The target was a bacterial AMP-binding enzyme. The site addressed by the binder, a nanobody, spanned helices, a short strand and several loops, with exposed hydrophobic side chains lying beside acidic ones.

Target sequence: PEGRLIVEGRSKDVINRGGEKIPVEEIENLLLGHPLIRDVALVALADELLGERSCACVLAHGEQVDLASINAWLRERGLAAYKLPDRLQVLREFPLTRLGKVNRKALAEQVLAL

Starting nanobody sequence: QVQLVESGGSLVQPGGSLRLSCAASGRTSSIVAVGWFRQAPGKEREFVAAINWPGDETNYADSAKGRFTLSRDNTKNTVYLQMNSLKPDDTAVYYCAARGLRKGGEYRYGYNYWGQGTQVTVSS

The two are predicted to dock like this:
Amino acid sequence: PEGRLIVEGRSKDVINRGGEKIPVEEIENLLLGHPLIRDVALVALADELLGERSCACVLAHGEQVDLASINAWLRERGLAAYKLPDRLQVLREFPLTRLGKVNRKALAEQVLAL
Amino acid sequence: QVQLVESGGSLVQPGGSLRLSCAASGRTSSIVAVGWFRQAPGKEREFVAAINWPGDETNYADSAKGRFTLSRDNTKNTVYLQMNSLKPDDTAVYYCAARGLRKGGEYRYGYNYWGQGTQVTVSS
């Protein structure tokens, strides 16, 4: 279980959305400032058309958030339109690795199975 | 890297008011949001309110709406929780927590930094 076997996945700071490089950390850091959001992970979902699409997986502070409202909020904070998440998934918890970090692969698999 | 110190917890009568402070120090430029949480004896820690670091957007738990106000003094890196119309059910240890910027950037445990807590007791 050496982390180097999945370094690209664990160090993946970019979602390749049809050739557009979507910066994961930039978007997560913006969303972490949203008062309705308790936690966030932006993950890549396999997509037949684009190769990957982005999904903002969000733990909320009780109230619902939706994709349109989150994307408007991000635009108000300067995020370029092509970087906006393609999907939003509200969850109650994230799957974690044995090191206690968000397991992004497991999360993406969970979201695709919904 | 970020230290948070709560203050202002006290014994107050029902209907009373109290202002809690959360003073942030260290690498405060890395803070993106601050939240208040509380924990009564034998209960799980629960969300009370959150404010973004610029101080212009807030969110309140239902139990706090209309009674509590969260604000930030940018000159002192301090967040205030003004609590009005206090009820016995508000008795708890109140914790301030901060969410920091991610860099390199994997750690997802909700809020990264936590204060030691300040006791609020509402009793007649």

Residues are numbered sequentially along each chain, not by an antibody scheme. Every structure and effect described here came from computer prediction, not measurement.

All three binding loops of the starting nanobody met the target. V32 in CDR1 lay against target L32 and G33, while E57 and N59 in CDR2 gathered around target P35. In CDR3, R99 formed a salt bridge with target D39, and R102 with both E28 and D39. The framework reached target H61 and E63. Each trial mutated the best design so far, called the incumbent, and was compared with it.

## Trial 1: T58S and G105R

Combining T58S in CDR2 with G105R in CDR3 sharply decreased predicted affinity. The original residues had only grazed target P35 and E25, respectively, yet the variant could not be placed reliably on the target. Glycine permits backbone shapes that other residues resist, so CDR3 may have been distorted, although neither mutation was tested alone.

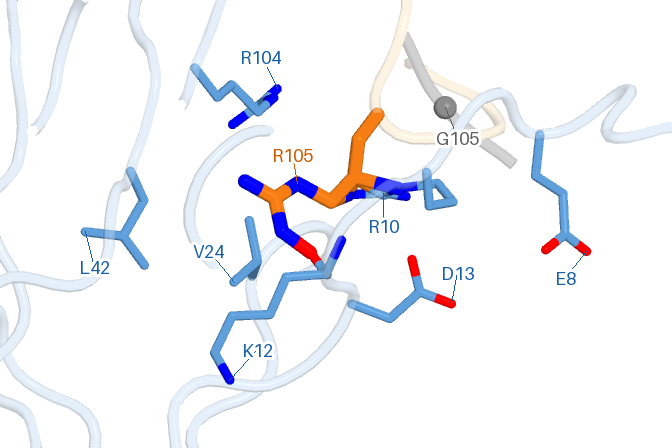
G105R, with the old residue in gray, the new one in orange and target residues, including R10, D13 and R104, in blue. The close-ups each come from a single predicted structure, whose polar contacts are dashed; the description keeps to bonds found in a majority of the models.

## Trial 2: Y107H

Y107H, in CDR3, gave a poorer predicted binder. The tyrosine had rested against target K101, whereas histidine hydrogen-bonded to target D39 and R104 and touched A41, F94 and V102. These richer contacts did not explain the decline, and the starting design remained the incumbent.

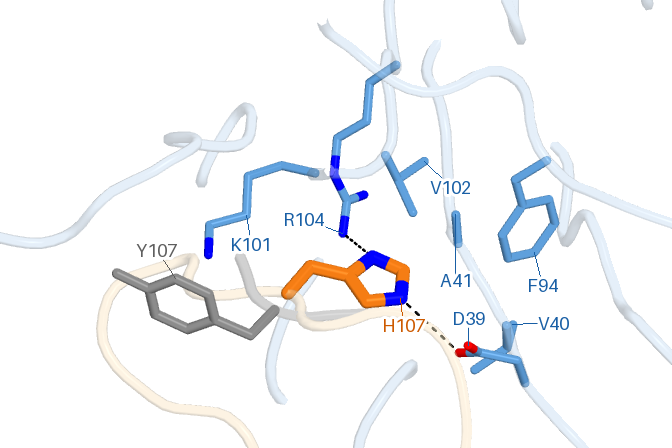
Y107H among target D39, A41, F94, K101, V102 and R104.

## Trial 3: G105L and R108M

The CDR3 pair G105L and R108M was predicted to be severely damaging. Binder R108 had no stable target partner to lose, but no dependable binding mode emerged. An effect on loop shape was plausible, with either mutation a possible cause.

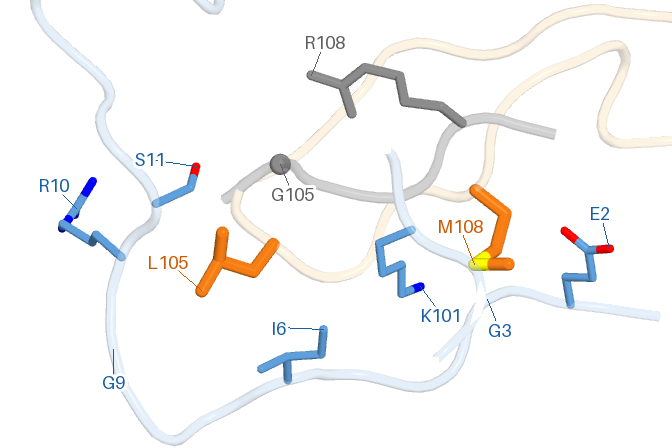
G105L and R108M with target I6, R10, S11 and K101.

## Trial 4: A50Q and L101Y

With A50Q in CDR2 and L101Y in CDR3, predicted affinity fell steeply. The alanine had just reached target P35, and the leucine had leaned on target N29. Both replacements were larger and might have crowded the interface, but the modelled complex was too uncertain to show this.

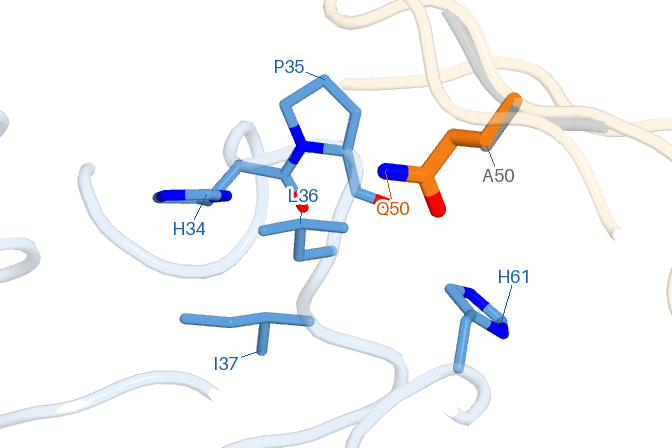
A50Q laid onto the earlier design's pose, near target H34, P35, L36 and H61.

## Trial 5: Y109P

Y109P in CDR3 increased predicted affinity, and this variant became the incumbent. The tyrosine had merely brushed target D39 and G100, while proline settled against hydrophobic target L96 and V102. Nearby, binder Y107 gained a backbone-to-backbone hydrogen bond with target V102, and binder R108 bonded to the backbone of target L99 and lay against K101. Proline restricts the backbone, so it probably helped hold this stretch in a shape that suited the target loop.

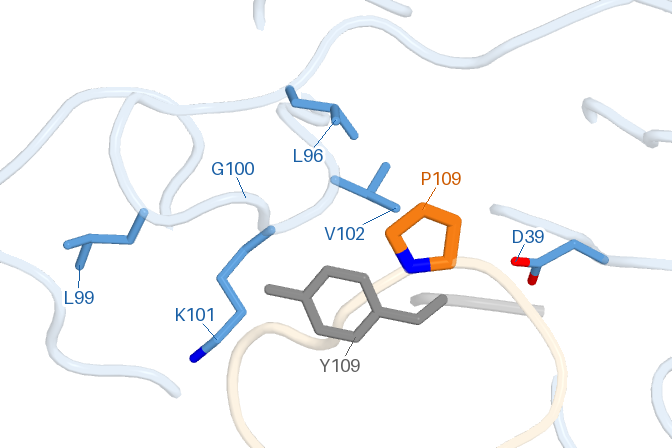
Y109P beside target D39, L96, L99, G100, K101 and V102.

## Trial 6: E106K and Y107N

Together, E106K and Y107N in CDR3 made a poorer predicted binder. In the incumbent, E106 had formed a salt bridge with target R104 and contacted R10, S11 and K101. Lysine found no lasting partner, as might be expected among positive charges. N107 kept the backbone bond to target V102 and added a hydrogen bond to target R104, but binder P109 lost its contact with V102.

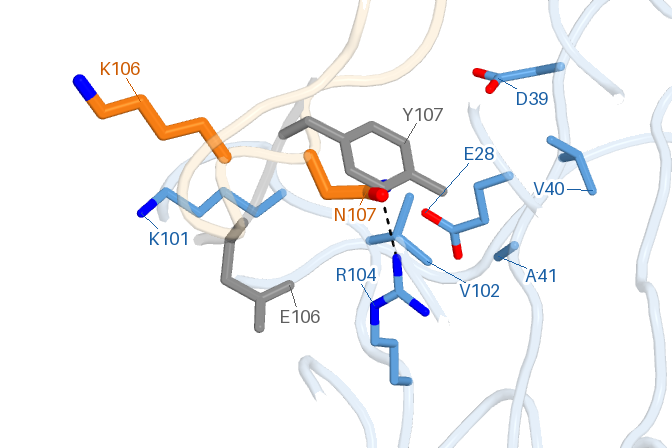
Y107N and E106K with target D39, K101, V102 and R104.

## Trial 7: G110L

Predicted affinity decreased greatly with the single CDR3 mutation G110L. The glycine backbone had hydrogen-bonded to target D39, and the leucine variant had no credible docked position. That close approach probably left little room for a side chain, or required a conformation suited to glycine.

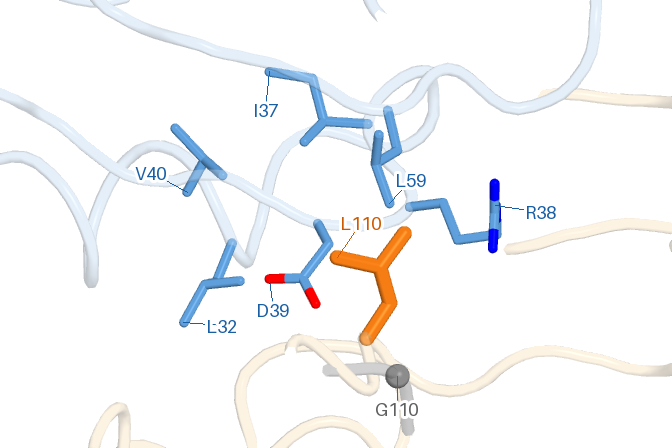
G110L laid onto the earlier design's pose, near target L32, R38, D39 and V40.

## Trial 8: G105F and P109Y

G105F with P109Y, both in CDR3, was predicted to be highly damaging. The proline that had touched target L96 and V102 was gone, and the complex could not be modelled with confidence. Since P109Y restored the original tyrosine, this variant differed from the starting design only by G105F, which implicated the loss of glycine in the uncertain placement.

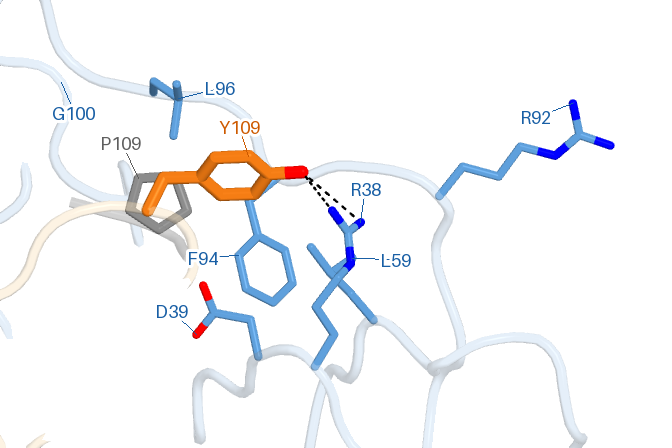
P109Y with target R38, D39, F94, L96 and G100.

## Trial 9: R102P and R108S

Replacing two CDR3 arginines, through R102P and R108S, produced a much poorer predicted binder. Binder R102 had linked target E28, D39 and the V40 backbone, while R108 had held the target loop from L99 to K101. Neither replacement offered the same charge or reach, a likely reason why no trustworthy arrangement was found.

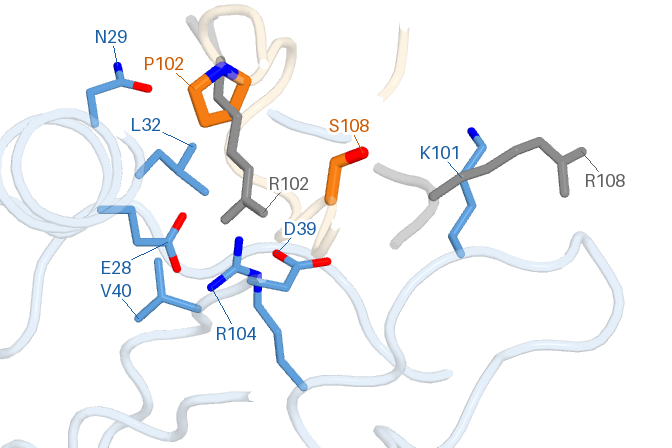
R102P and R108S laid onto the earlier design's pose, with target E28, D39, V40 and K101.

## Trial 10: G105D and P109R

A large decrease in predicted affinity followed G105D and P109R in CDR3. The glycine had only skimmed target S11, but the proline had occupied the hydrophobic surface of target L96 and V102, an unpromising place for a charge. Either change could also have reshaped the loop. The binding geometry was unresolved, and the Y109P design stayed the incumbent.

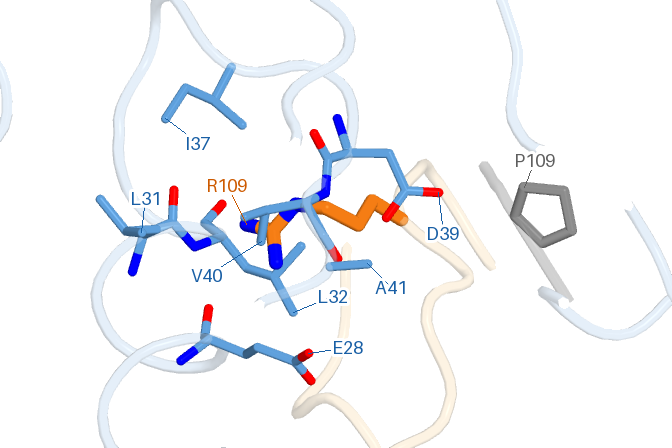
P109R laid onto the earlier design's pose, near target E28, L32, D39 and V40.

## Trial 11: R99K and Y107H

R99K and Y107H in CDR3 were predicted to be advantageous together, and both were carried forward. K99 gave up the arginine's salt bridge with target D39 and instead hydrogen-bonded to the backbone of target L32, H34 and I37. Lysine's compact charged tip suits such a cluster of carbonyls. H107 bonded to target D39 and the V40 backbone and lay against F94 and V102.

Y107H alone had been unfavorable in trial 2. The difference could have come from K99, from the proline now at 109, or from their interplay with histidine.

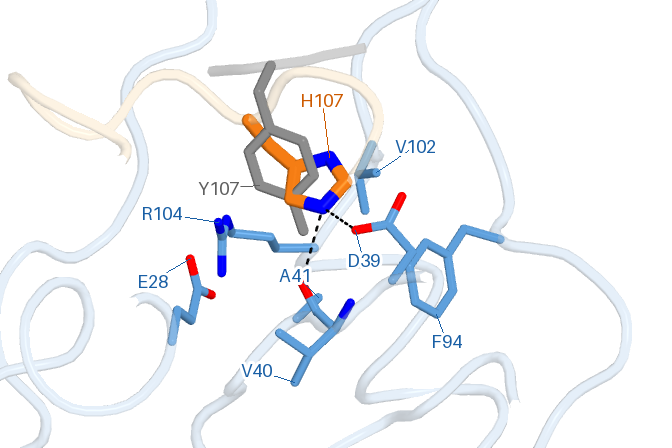
Y107H among target D39, V40, F94 and V102.

## Trial 12: G104R and E106L

The CDR3 mutations G104R and E106L lowered predicted affinity. The new arginine kept a backbone hydrogen bond to target E25 and gained a salt bridge with D13. However, L106 lost the contact with target K101, and binder H107 lost those with target V40 and F94. The added charge pair apparently did not make up for disturbances along the loop.

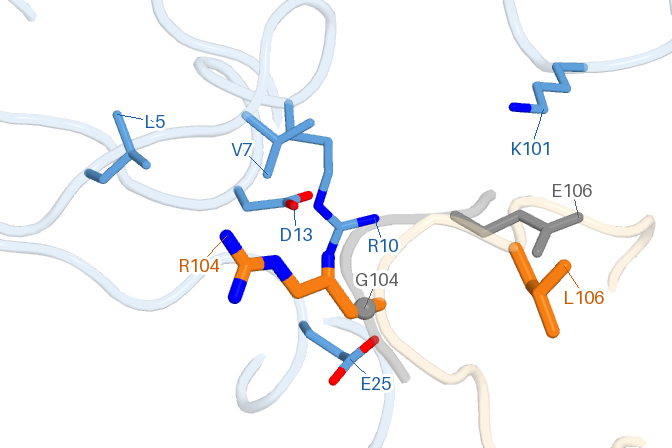
G104R and E106L with target R10, D13, E25 and K101.

## Trial 13: A33L and N59A

A33L in CDR1 and N59A in CDR2 yielded a better predicted binder, which became the incumbent. Leucine kept the contact with target G33 and extended to P35. A59 still touched target P35 and L36, despite losing the asparagine's hydrogen bond. More hydrophobic cover around P35 may have helped, though the mutations were not separated, and binder H107 also gained bonds to target V102 and R104.

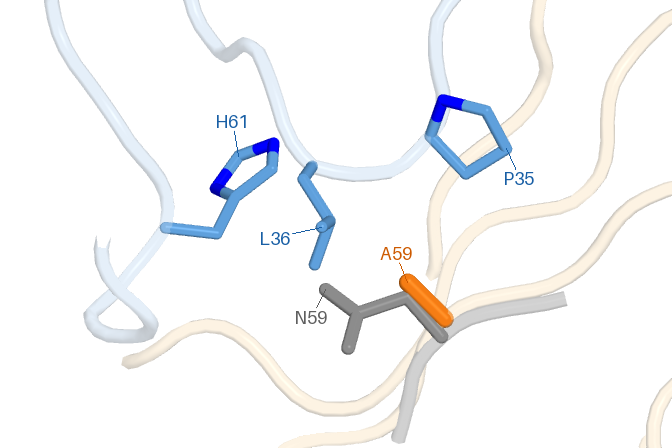
N59A beside target P35, L36 and H61.

## Trial 14: E57N and A59L

Predicted affinity decreased when E57N and A59L were introduced into CDR2. N57 stayed against target P35 and W73, but lost the hydrogen bond to W73 and replaced the salt bridge to R77 with a hydrogen bond. L59 additionally reached target H61. Losing the charge was a plausible cost, although extra bulk at binder position 59 could also have mattered.

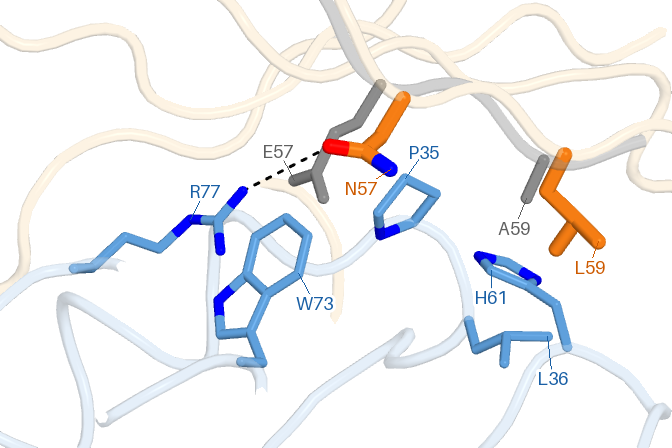
E57N and A59L with target P35, L36, H61, W73 and R77.

## Trial 15: R102Y and G105Y

Two CDR3 tyrosines, from R102Y and G105Y, were predicted to be strongly damaging. Y102 touched target L32 and hydrogen-bonded to D39, but a neutral ring could not reproduce the salt bridges to E28 and D39. Y105 made only glancing contacts, and binder K99 lost its bonds to the backbone of target L32 and I37.

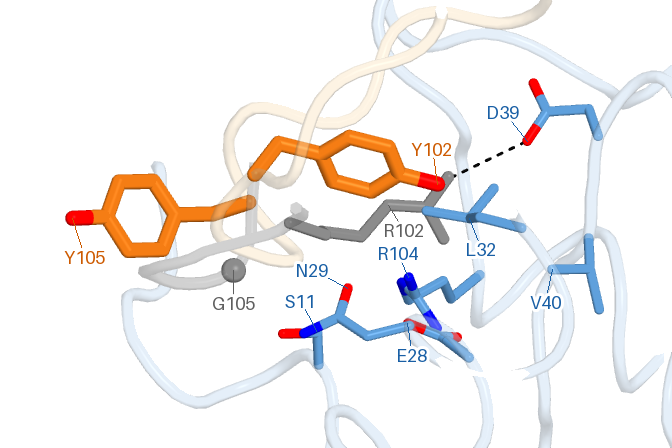
R102Y and G105Y with target S11, E28, L32 and D39.

## Trial 16: V32D

V32D in CDR1 made a far poorer predicted binder. Valine had sat against target L32 and G33, whereas aspartate held no consistent contact. The nanobody shifted, losing packing at target G33 and P35 and the salt bridge from binder K65 to target E63. The cost of burying a charge against a nonpolar surface probably drove the movement.

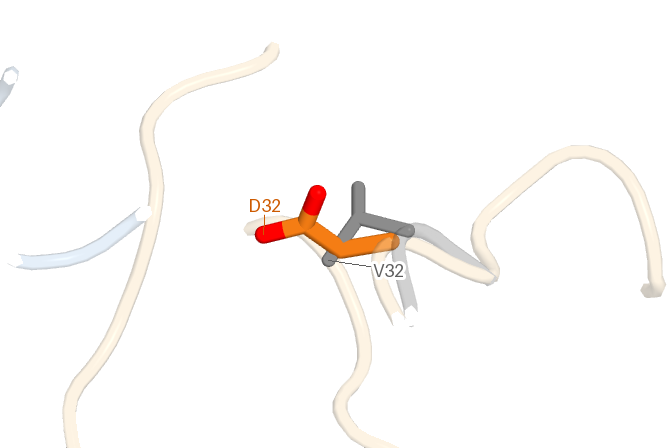
V32D with the old binder laid onto the new pose and no target residue close enough to be drawn.

## Trial 17: R102Y

On its own, R102Y decreased predicted affinity by a wide margin. Tyrosine lay against target E25 and L32 and kept the backbone bond to N29, but both salt bridges disappeared. G105Y was therefore not needed for a large loss like that of trial 15, supporting the inference that target E28 and D39 favored a positive partner here.

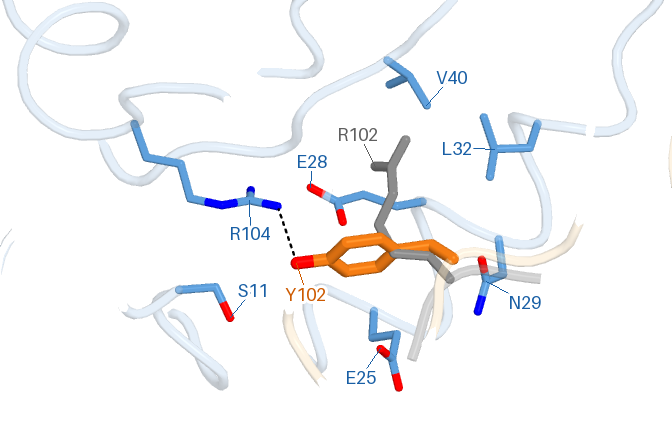
R102Y among target E25, E28, N29, L32 and V40.

## Trial 18: E57Y and R108L

E57Y in CDR2 with R108L in CDR3 was predicted to be damaging. Y57 remained against target P35 and W73 and hydrogen-bonded to E76, but the salt bridge to R77 was lost. L108 could not make the arginine's bond to the backbone of target L99 and scarcely reached K101. Either loss might have accounted for the result.

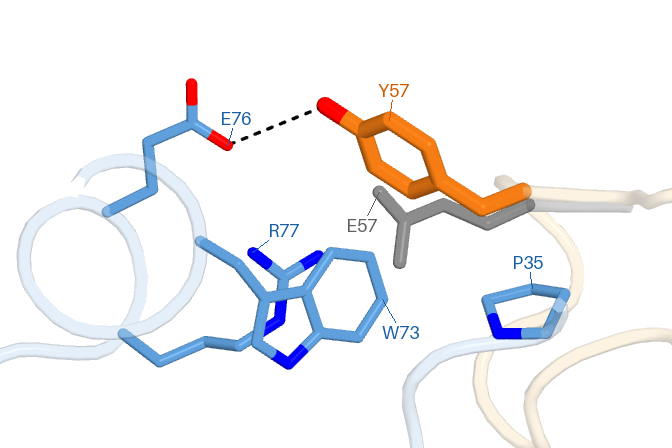
E57Y beside target P35, W73, E76 and R77.

## The final design and the target's preferences

The best design overall was the incumbent from trial 13. Carrying A33L, N59A, R99K, Y107H and Y109P, it was a far better predicted binder than the start, with a confidently modelled interface.

Final nanobody sequence: QVQLVESGGSLVQPGGSLRLSCAASGRTSSIVLVGWFRQAPGKEREFVAAINWPGDETAYADSAKGRFTLSRDNTKNTVYLQMNSLKPDDTAVYYCAAKGLRKGGEHRPGYNYWGQGTQVTVSS

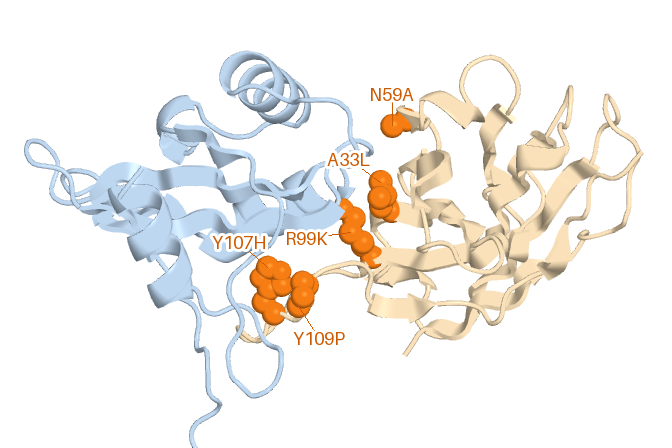
The whole final complex, with the target in pale blue, the binder in pale orange and side chains that differ from the start as orange spheres.

The predictions favored a binder that matched the target's charges while covering its hydrophobic patches. Single mutations gave the clearest evidence: arginine at binder position 102 facing target E28 and D39, nonpolar valine at 32 against target L32 and G33, proline at 109 against target L96 and V102, and glycine at 110 beside target D39.

Paired mutations gave more tentative support to leucine at binder position 33 and alanine at 59 around target P35, glutamate at 57 opposite target R77, and lysine at 99 among the target's backbone carbonyls. Binder E106 and R108 appeared worth keeping near target K101, while histidine at 107 was favored only in the company of binder K99 and P109.

The predictions argued against removing the charge at binder position 102, introducing an acid at 32, or adding bulk at 110. Glycine at 105 also seemed best left alone, although its replacements always came with a second mutation. It made little contact with the target, but may have allowed the CDR3 shape on which its neighbors' contacts depended.